User: What chemical problem does this site on ribosomal protein uL23, from an Anaerolineae bacterium, pose for an 87-residue minibinder?

Target: MNIYDVILRPITTEKVYRLRPEGKYAFEVAPKANKHEVKAAVEKAFEVNVVAVNMINIPPKRRRVGRRWIVSQPQRRKAIVKLAAGQSIRALETA

Starting binder: DLKLQIHGADLVVRALAEDMRESDDIRELRVQARRIEEFIEKLERKYERMRRRGELSEREARRFERQLRRLMREIRRLMREIERMAQ

In silico complex, binder last:
Amino acid sequence: MNIYDVILRPITTEKVYRLRPEGKYAFEVAPKANKHEVKAAVEKAFEVNVVAVNMINIPPKRRRVGRRWIVSQPQRRKAIVKLAAGQSIRALETA
Amino acid sequence: DLKLQIHGADLVVRALAEDMRESDDIRELRVQARRIEEFIEKLERKYERMRRRGELSEREARRFERQLRRLMREIRRLMREIERMAQ
């Protein structure tokens, strides 16, 4: 997969800020991206060392239209990356 | 790797634009925007060092300069929008 297509967006919601003391950051990533591609993309884009990646699948959302189901939101994928001790991505911090 | 770092800057600028649609916390938006601007400024300094050292072809230098200029314009635009939201 093209490294530029791996990371879709950083996730900056309130729940993710609990991860920052542990050196962890969240990203929405391409549905086909694997953890090795995420590690490489984050390390190269932000000049950090990633020591762990946890992949999280978010199932597609569907809704009923008459007697049929349609996909209202496609499958999404998140990655939680842990940085080496003492490292941070300052551009993603608000404090 | 300046090319990938510019991509990273683009991602965080876009994330700010999305956060502005969903948040009314002006203080946090201002901090986030300033830190993104600082990141782009760091990349501009890296670009200048690489150019002085002859590490970039003419084509690479023009591409990076254009990309960095675009990113700085966009973050400055978002910073102005944040100040309008504060009024």

Model: The binder must cover nonpolar side chains while accommodating the charges around them. Its first helix lies along target Tyr4, Ile7 and Phe46; its second crosses Phe46 and Ala91, near charged Glu47, Arg90 and Glu93. The structures here are computed, so every effect on binding is a prediction, not a measurement.

User: Would a binder with phenylalanine in place of Leu11 and tryptophan in place of Arg35 outcompete the starting one?

Model: No, plausibly it would lose badly. Leu11 originally touches target Ile7, and Arg35 forms a salt bridge with target Glu93. The variant has no reliable pose, so neither ring can be singled out.

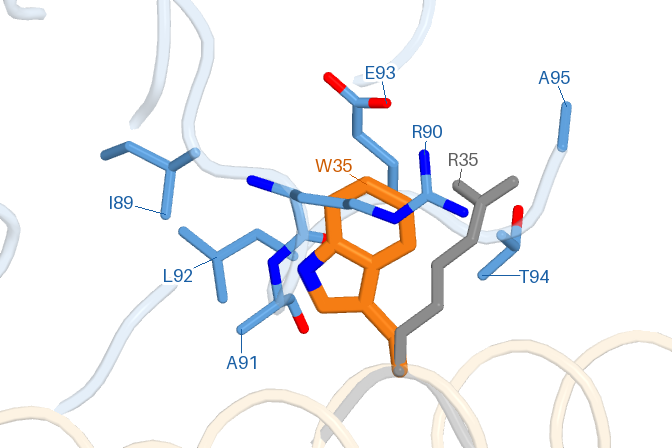
Tryptophan in place of Arg35, overlaid on the earlier pose near target Arg90 and Glu93, with the old side chain gray, the new orange and target residues blue. The close-ups each come from a single predicted structure, whose polar contacts are dashed; some don't hold up in repeat predictions, and the text doesn't count them.

User: What does arginine in place of Leu4 do to the strength of the complex?

Model: It is predicted to weaken it greatly. Leu4 nestles among target Ile3, Tyr4, Lys44 and Ala45; with arginine, no convincing pose emerges. This largely nonpolar patch probably resists burying a charge.

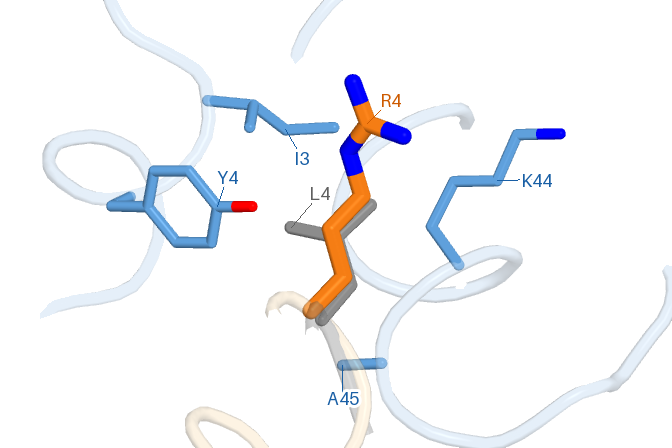
Arginine in place of Leu4, near target Ile3, Tyr4, Lys44 and Ala45.

User: Would you expect arginine in place of Lys42 to destabilise the complex?

Model: No, predicted stability stays about the same. Lysine's salt bridge to target Glu47 disappears, and arginine finds no lasting partner, while binder Ile36 gains contact with target Ala91. That bridge seems dispensable.

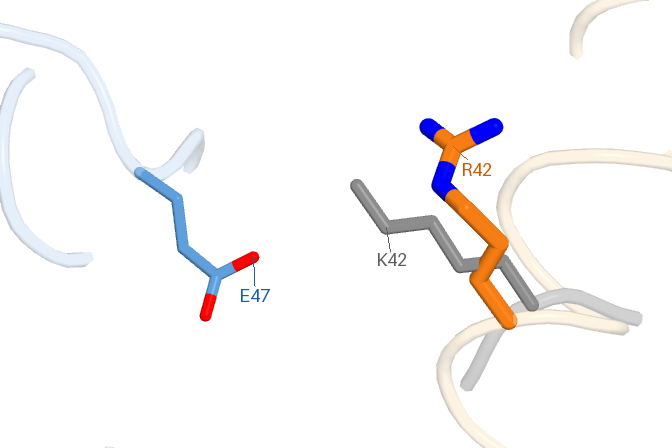
Arginine in place of Lys42, with target Glu47.

User: Do tryptophan in place of Leu4, valine in place of Ala15 and tyrosine in place of Lys42 cost us any binding?

Model: Yes, a large loss is predicted, with no dependable pose. Bulkier residues may crowd Leu4's patch or Ala15's contact with target Pro10, but the three effects cannot be separated.

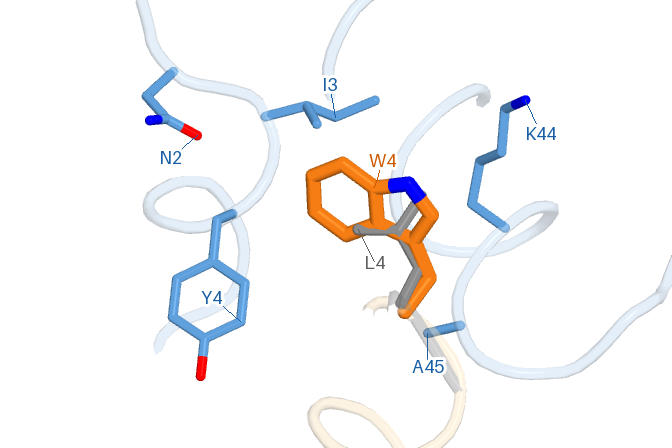
Tryptophan in place of Leu4, near target Ile3, Tyr4, Lys44 and Ala45.

User: Is histidine in place of Arg35 an improvement or a regression?

Model: A large predicted improvement, making this the best design so far. Arginine pairs with target Glu93 but sits close to the like charge of Arg90. Histidine gives up that bridge and hydrogen-bonds to Arg90 and the backbones of both residues. Being mostly neutral, it probably relieves repulsion. Binder Val31 and Ile36 also gain contacts with target Ala95 and Ala91, respectively.

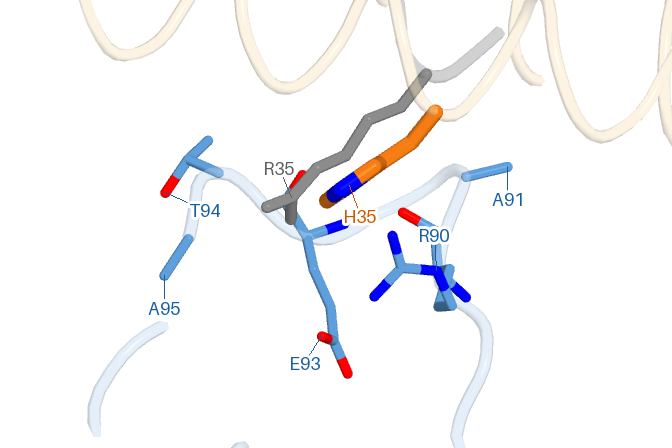
Histidine in place of Arg35, near target Arg90 and Glu93.

User: Would glutamate in place of Lys3 outcompete that His35 design?

Model: Plausibly not; they look evenly matched, so lysine stays. Both rest against target Tyr4, suggesting that charge matters little here.

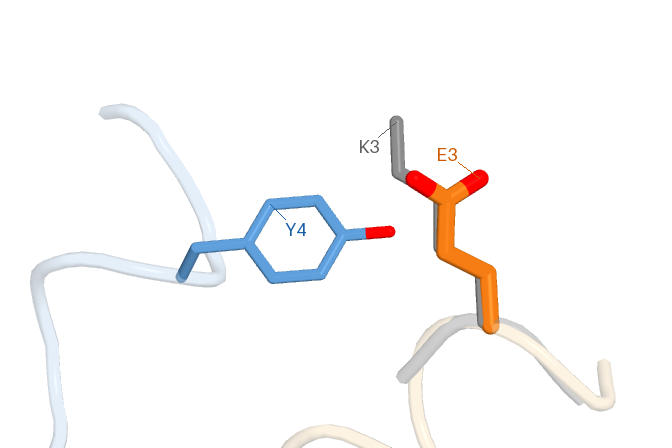
Glutamate in place of Lys3, beside target Tyr4.

User: What do phenylalanine in place of Glu28 and tyrosine in place of Phe39 do to the complex?

Model: They are predicted to weaken it sharply. Position 28 still touches target Thr94. Tyr39 keeps target Ala91 but trades packing against Phe46 for a hydrogen bond to Ala45's backbone. Losing that aromatic contact is a plausible cause, though neither replacement is isolated.

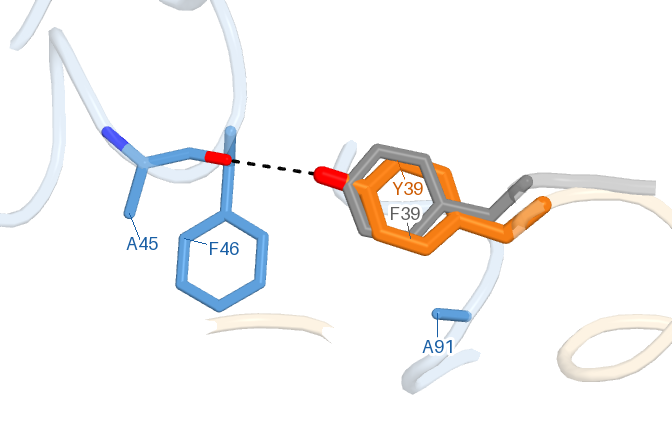
Tyrosine in place of Phe39, near target Ala45, Phe46 and Ala91.

User: Would alanine in place of Gln5 and phenylalanine in place of Gln32 destabilise it?

Model: No, modelled stability is roughly unchanged, and neither is kept. Ala5 loses the hydrogen bond to target Glu47, while Phe32 extends beyond target Thr94 to Thr12, Ala91 and Leu92. The effects may cancel, or both may be small.

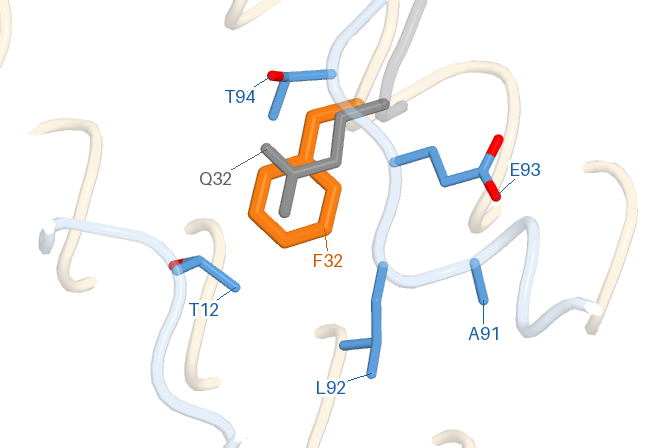
Phenylalanine in place of Gln32, near target Thr12, Leu92 and Thr94.

User: Does methionine in place of Leu11 cost anything?

Model: Yes, predicted binding falls. Methionine keeps target Ile7 and adds Phe46, so the contacts don't explain the loss. Leucine's branched, less flexible shape may simply fit better.

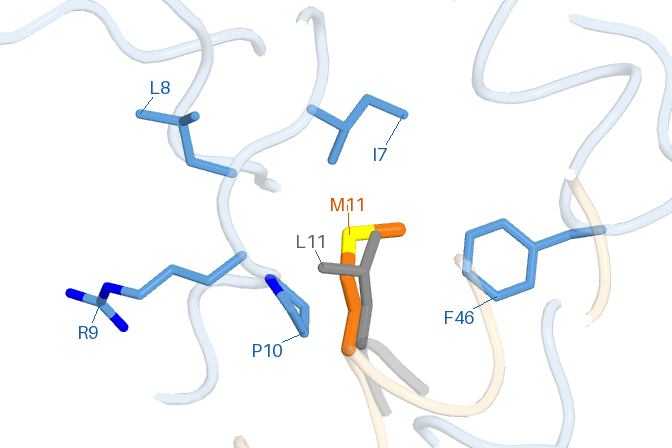
Methionine in place of Leu11, near target Ile7 and Phe46.

User: Are aspartate in place of Gly8 and leucine in place of Ile36 an improvement or a regression?

Model: A severe predicted regression, with no trustworthy pose. Gly8 grazes target Ala45 and Phe46, an awkward spot for a carboxylate, although disturbing Ile36's contact with target Ala91 could also matter.

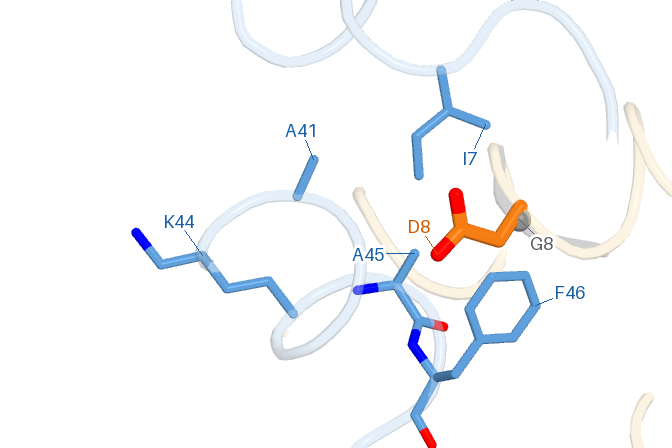
Aspartate in place of Gly8, overlaid on the earlier pose near target Ala45 and Phe46.

User: Would arginines in place of Glu28 and Gln32 outcompete the best design so far?

Model: Yes, plausibly they would, and both are carried forward. Each position keeps its contact with target Thr94. Arg28 adds a salt bridge to target Glu14, while Arg32 touches target Thr12 and hydrogen-bonds to Tyr17. Their long side chains apparently reach new polar partners, though the credit belongs to the pair.

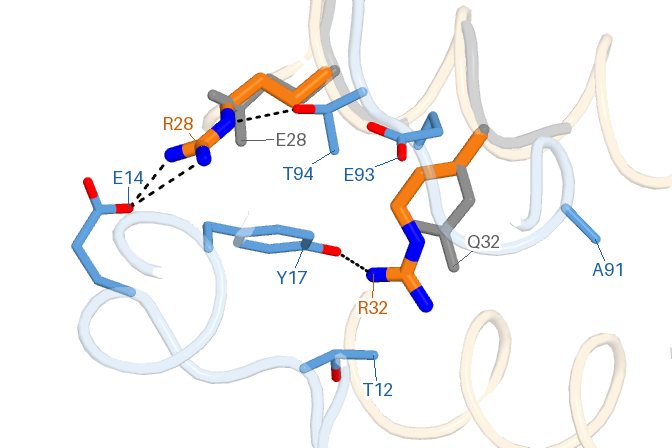
Arginines in place of Glu28 and Gln32, near target Thr12, Glu14, Tyr17 and Thr94.

User: What do tryptophans in place of Lys3 and Leu11, with valine in place of Gln5, do to its strength?

Model: They are predicted to weaken it. Trp3 still touches target Tyr4, and Trp11 spreads beyond target Ile7 to Pro10, Ala45 and Phe46. However, Val5 cannot hydrogen-bond to target Glu47, and binder His7 loses its bond to Tyr4's backbone. The added bulk may shift the helix.

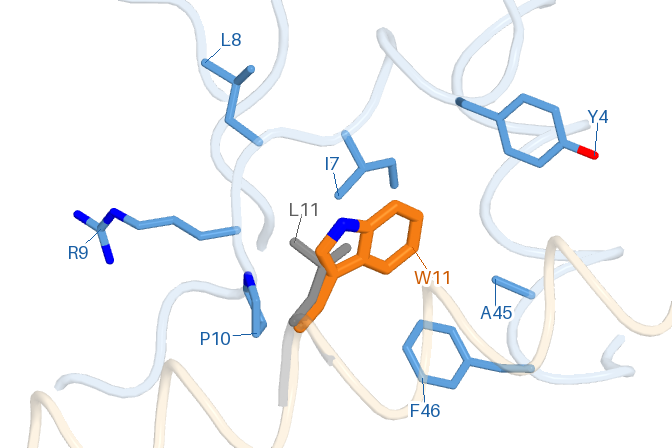
Tryptophan in place of Leu11, near target Ile7, Pro10, Ala45 and Phe46.

User: Would asparagine in place of Gln5, methionine in place of Arg28 and leucine in place of Arg32 destabilise the complex?

Model: No, computed stability is comparable, so the arginines stay. Asn5 hydrogen-bonds to the backbone of target Lys44 and Ala45 instead of Glu47, and binder Leu4 loses Ala45. Met28 meets target Tyr17, Leu32 meets Leu92 and Glu93, and both keep Thr94. Packing may compensate for the arginines' lost polar bonds.

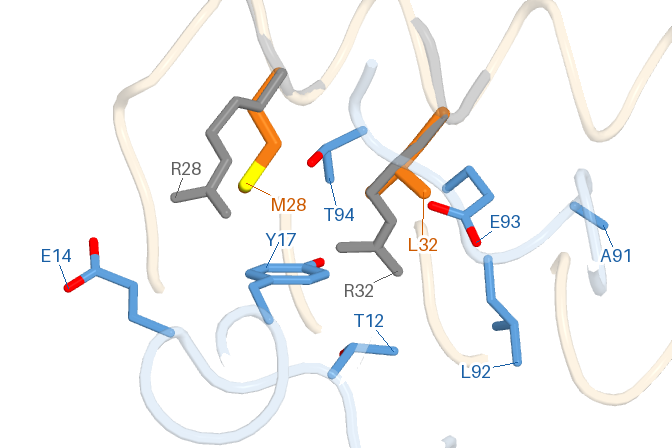
Methionine and leucine in place of Arg28 and Arg32, near target Tyr17, Leu92 and Thr94.

User: Do glutamine in place of Val12, tyrosine in place of Arg28 and aspartate in place of Phe39 cost us binding?

Model: Yes, the predicted loss is large, and no credible pose remains. Val12 and Phe39 normally cover target Phe46 and Ala91, so polar replacements probably suit them poorly. Removing Arg28's bridge may contribute too.

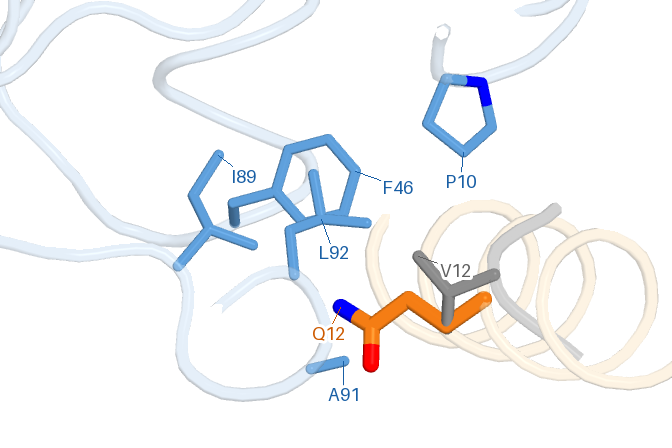
Glutamine in place of Val12, near target Phe46, Ala91 and Leu92.

User: Are valine in place of Leu11, methionine in place of Arg27 and serine in place of Glu38 an improvement or a regression?

Model: A predicted regression. Val11 touches target Arg9 instead of Ile7, Met27 loses a faint contact with target Thr94, and Ser38 drops the salt bridge to target Arg90. Lost packing or charge pairing could each be responsible.

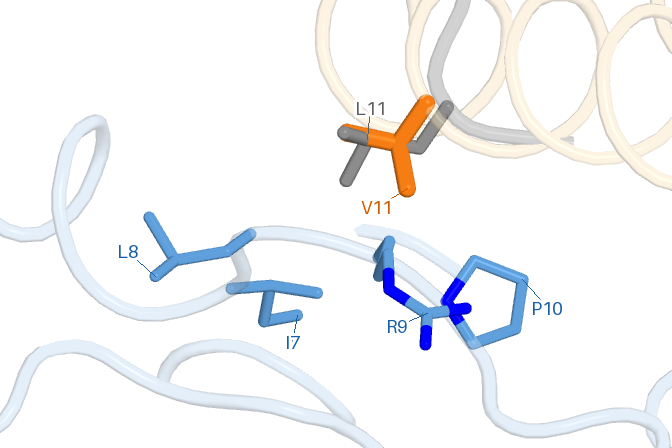
Valine in place of Leu11, near target Ile7 and Arg9.

User: Would lysine in place of His7, alanine in place of Gly8 and isoleucine in place of Val13 outcompete the best design so far?

Model: Yes, plausibly they would, and all three are kept. Lys7 preserves the hydrogen bond to target Tyr4's backbone, Ala8 settles against target Phe46, and position 13 still makes no consistent contact. Binder Asp1 and Leu11 gain target Tyr4 and Leu8, respectively. Alanine may fill a gap and steady the helix, but its share is unknown.

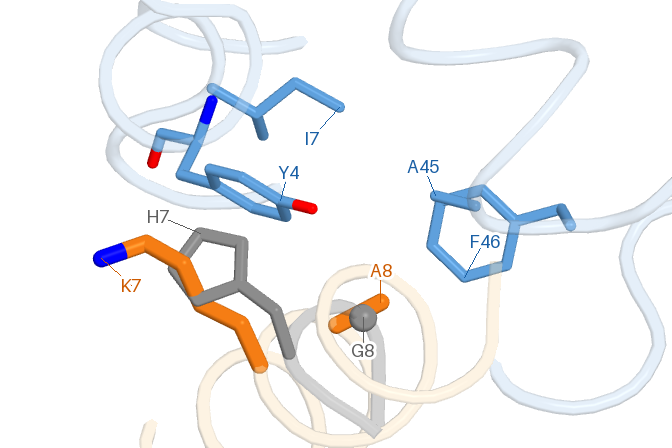
Lysine and alanine in place of His7 and Gly8, near target Tyr4 and Phe46.

User: What does tyrosine in place of Arg27 do to the complex?

Model: Nothing notable is predicted, so arginine stays. Both merely brush target Thr94, suggesting a peripheral position.

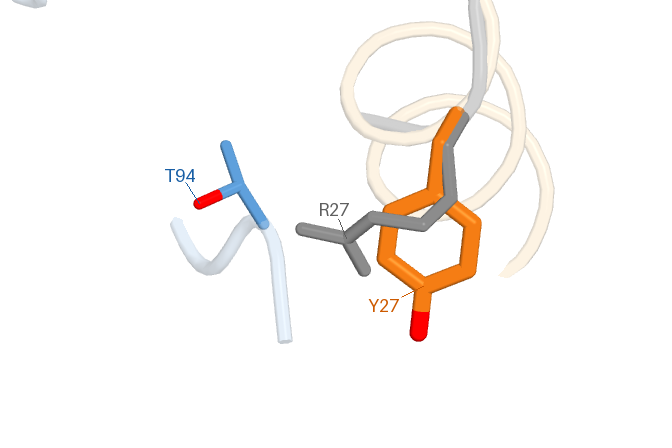
Tyrosine in place of Arg27, near target Thr94.

User: Which design is best overall, and what does this target want?

Model: The one carrying Lys7, Ala8, Ile13, Arg28, Arg32 and His35, which has a confidently modelled interface and is predicted to bind far better than the start.

Final binder: DLKLQIKAADLVIRALAEDMRESDDIRRLRVRARHIEEFIEKLERKYERMRRRGELSEREARRFERQLRRLMREIRRLMREIERMAQ

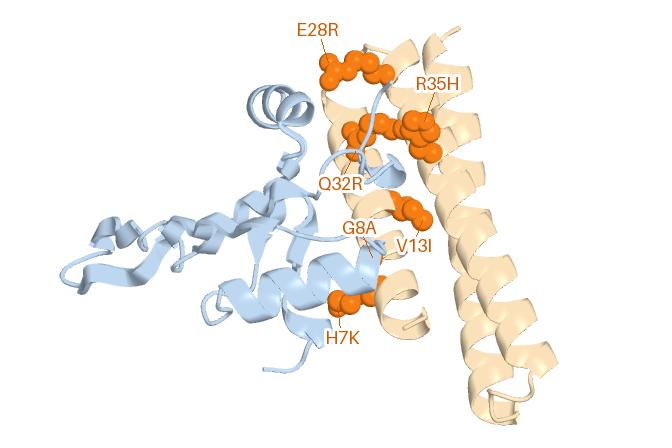
The final complex, with the target pale blue, the binder pale orange and side chains that differ from the start as orange spheres.

The predictions favor a closely fitted nonpolar core: binder Leu4 against target Ile3 and Tyr4, Leu11 against Ile7, and Ala8, Val12 and Phe39 around Phe46. Beside target Arg90, they favor a compact, mostly neutral hydrogen bonder, His35, the clearest single gain. Binder positions 28 and 32 suit paired arginines, though methionine and leucine perform similarly alongside Asn5. Positions 3, 27 and 42 tolerate the single replacements tried.

They disfavor arginine at binder positions 4 and 35 and methionine at 11. Less certainly, since these changes come in groups, they warn against large aromatics at 4, 11 and 35, polar groups at 8, 12 and 39, and losing Glu38's salt bridge.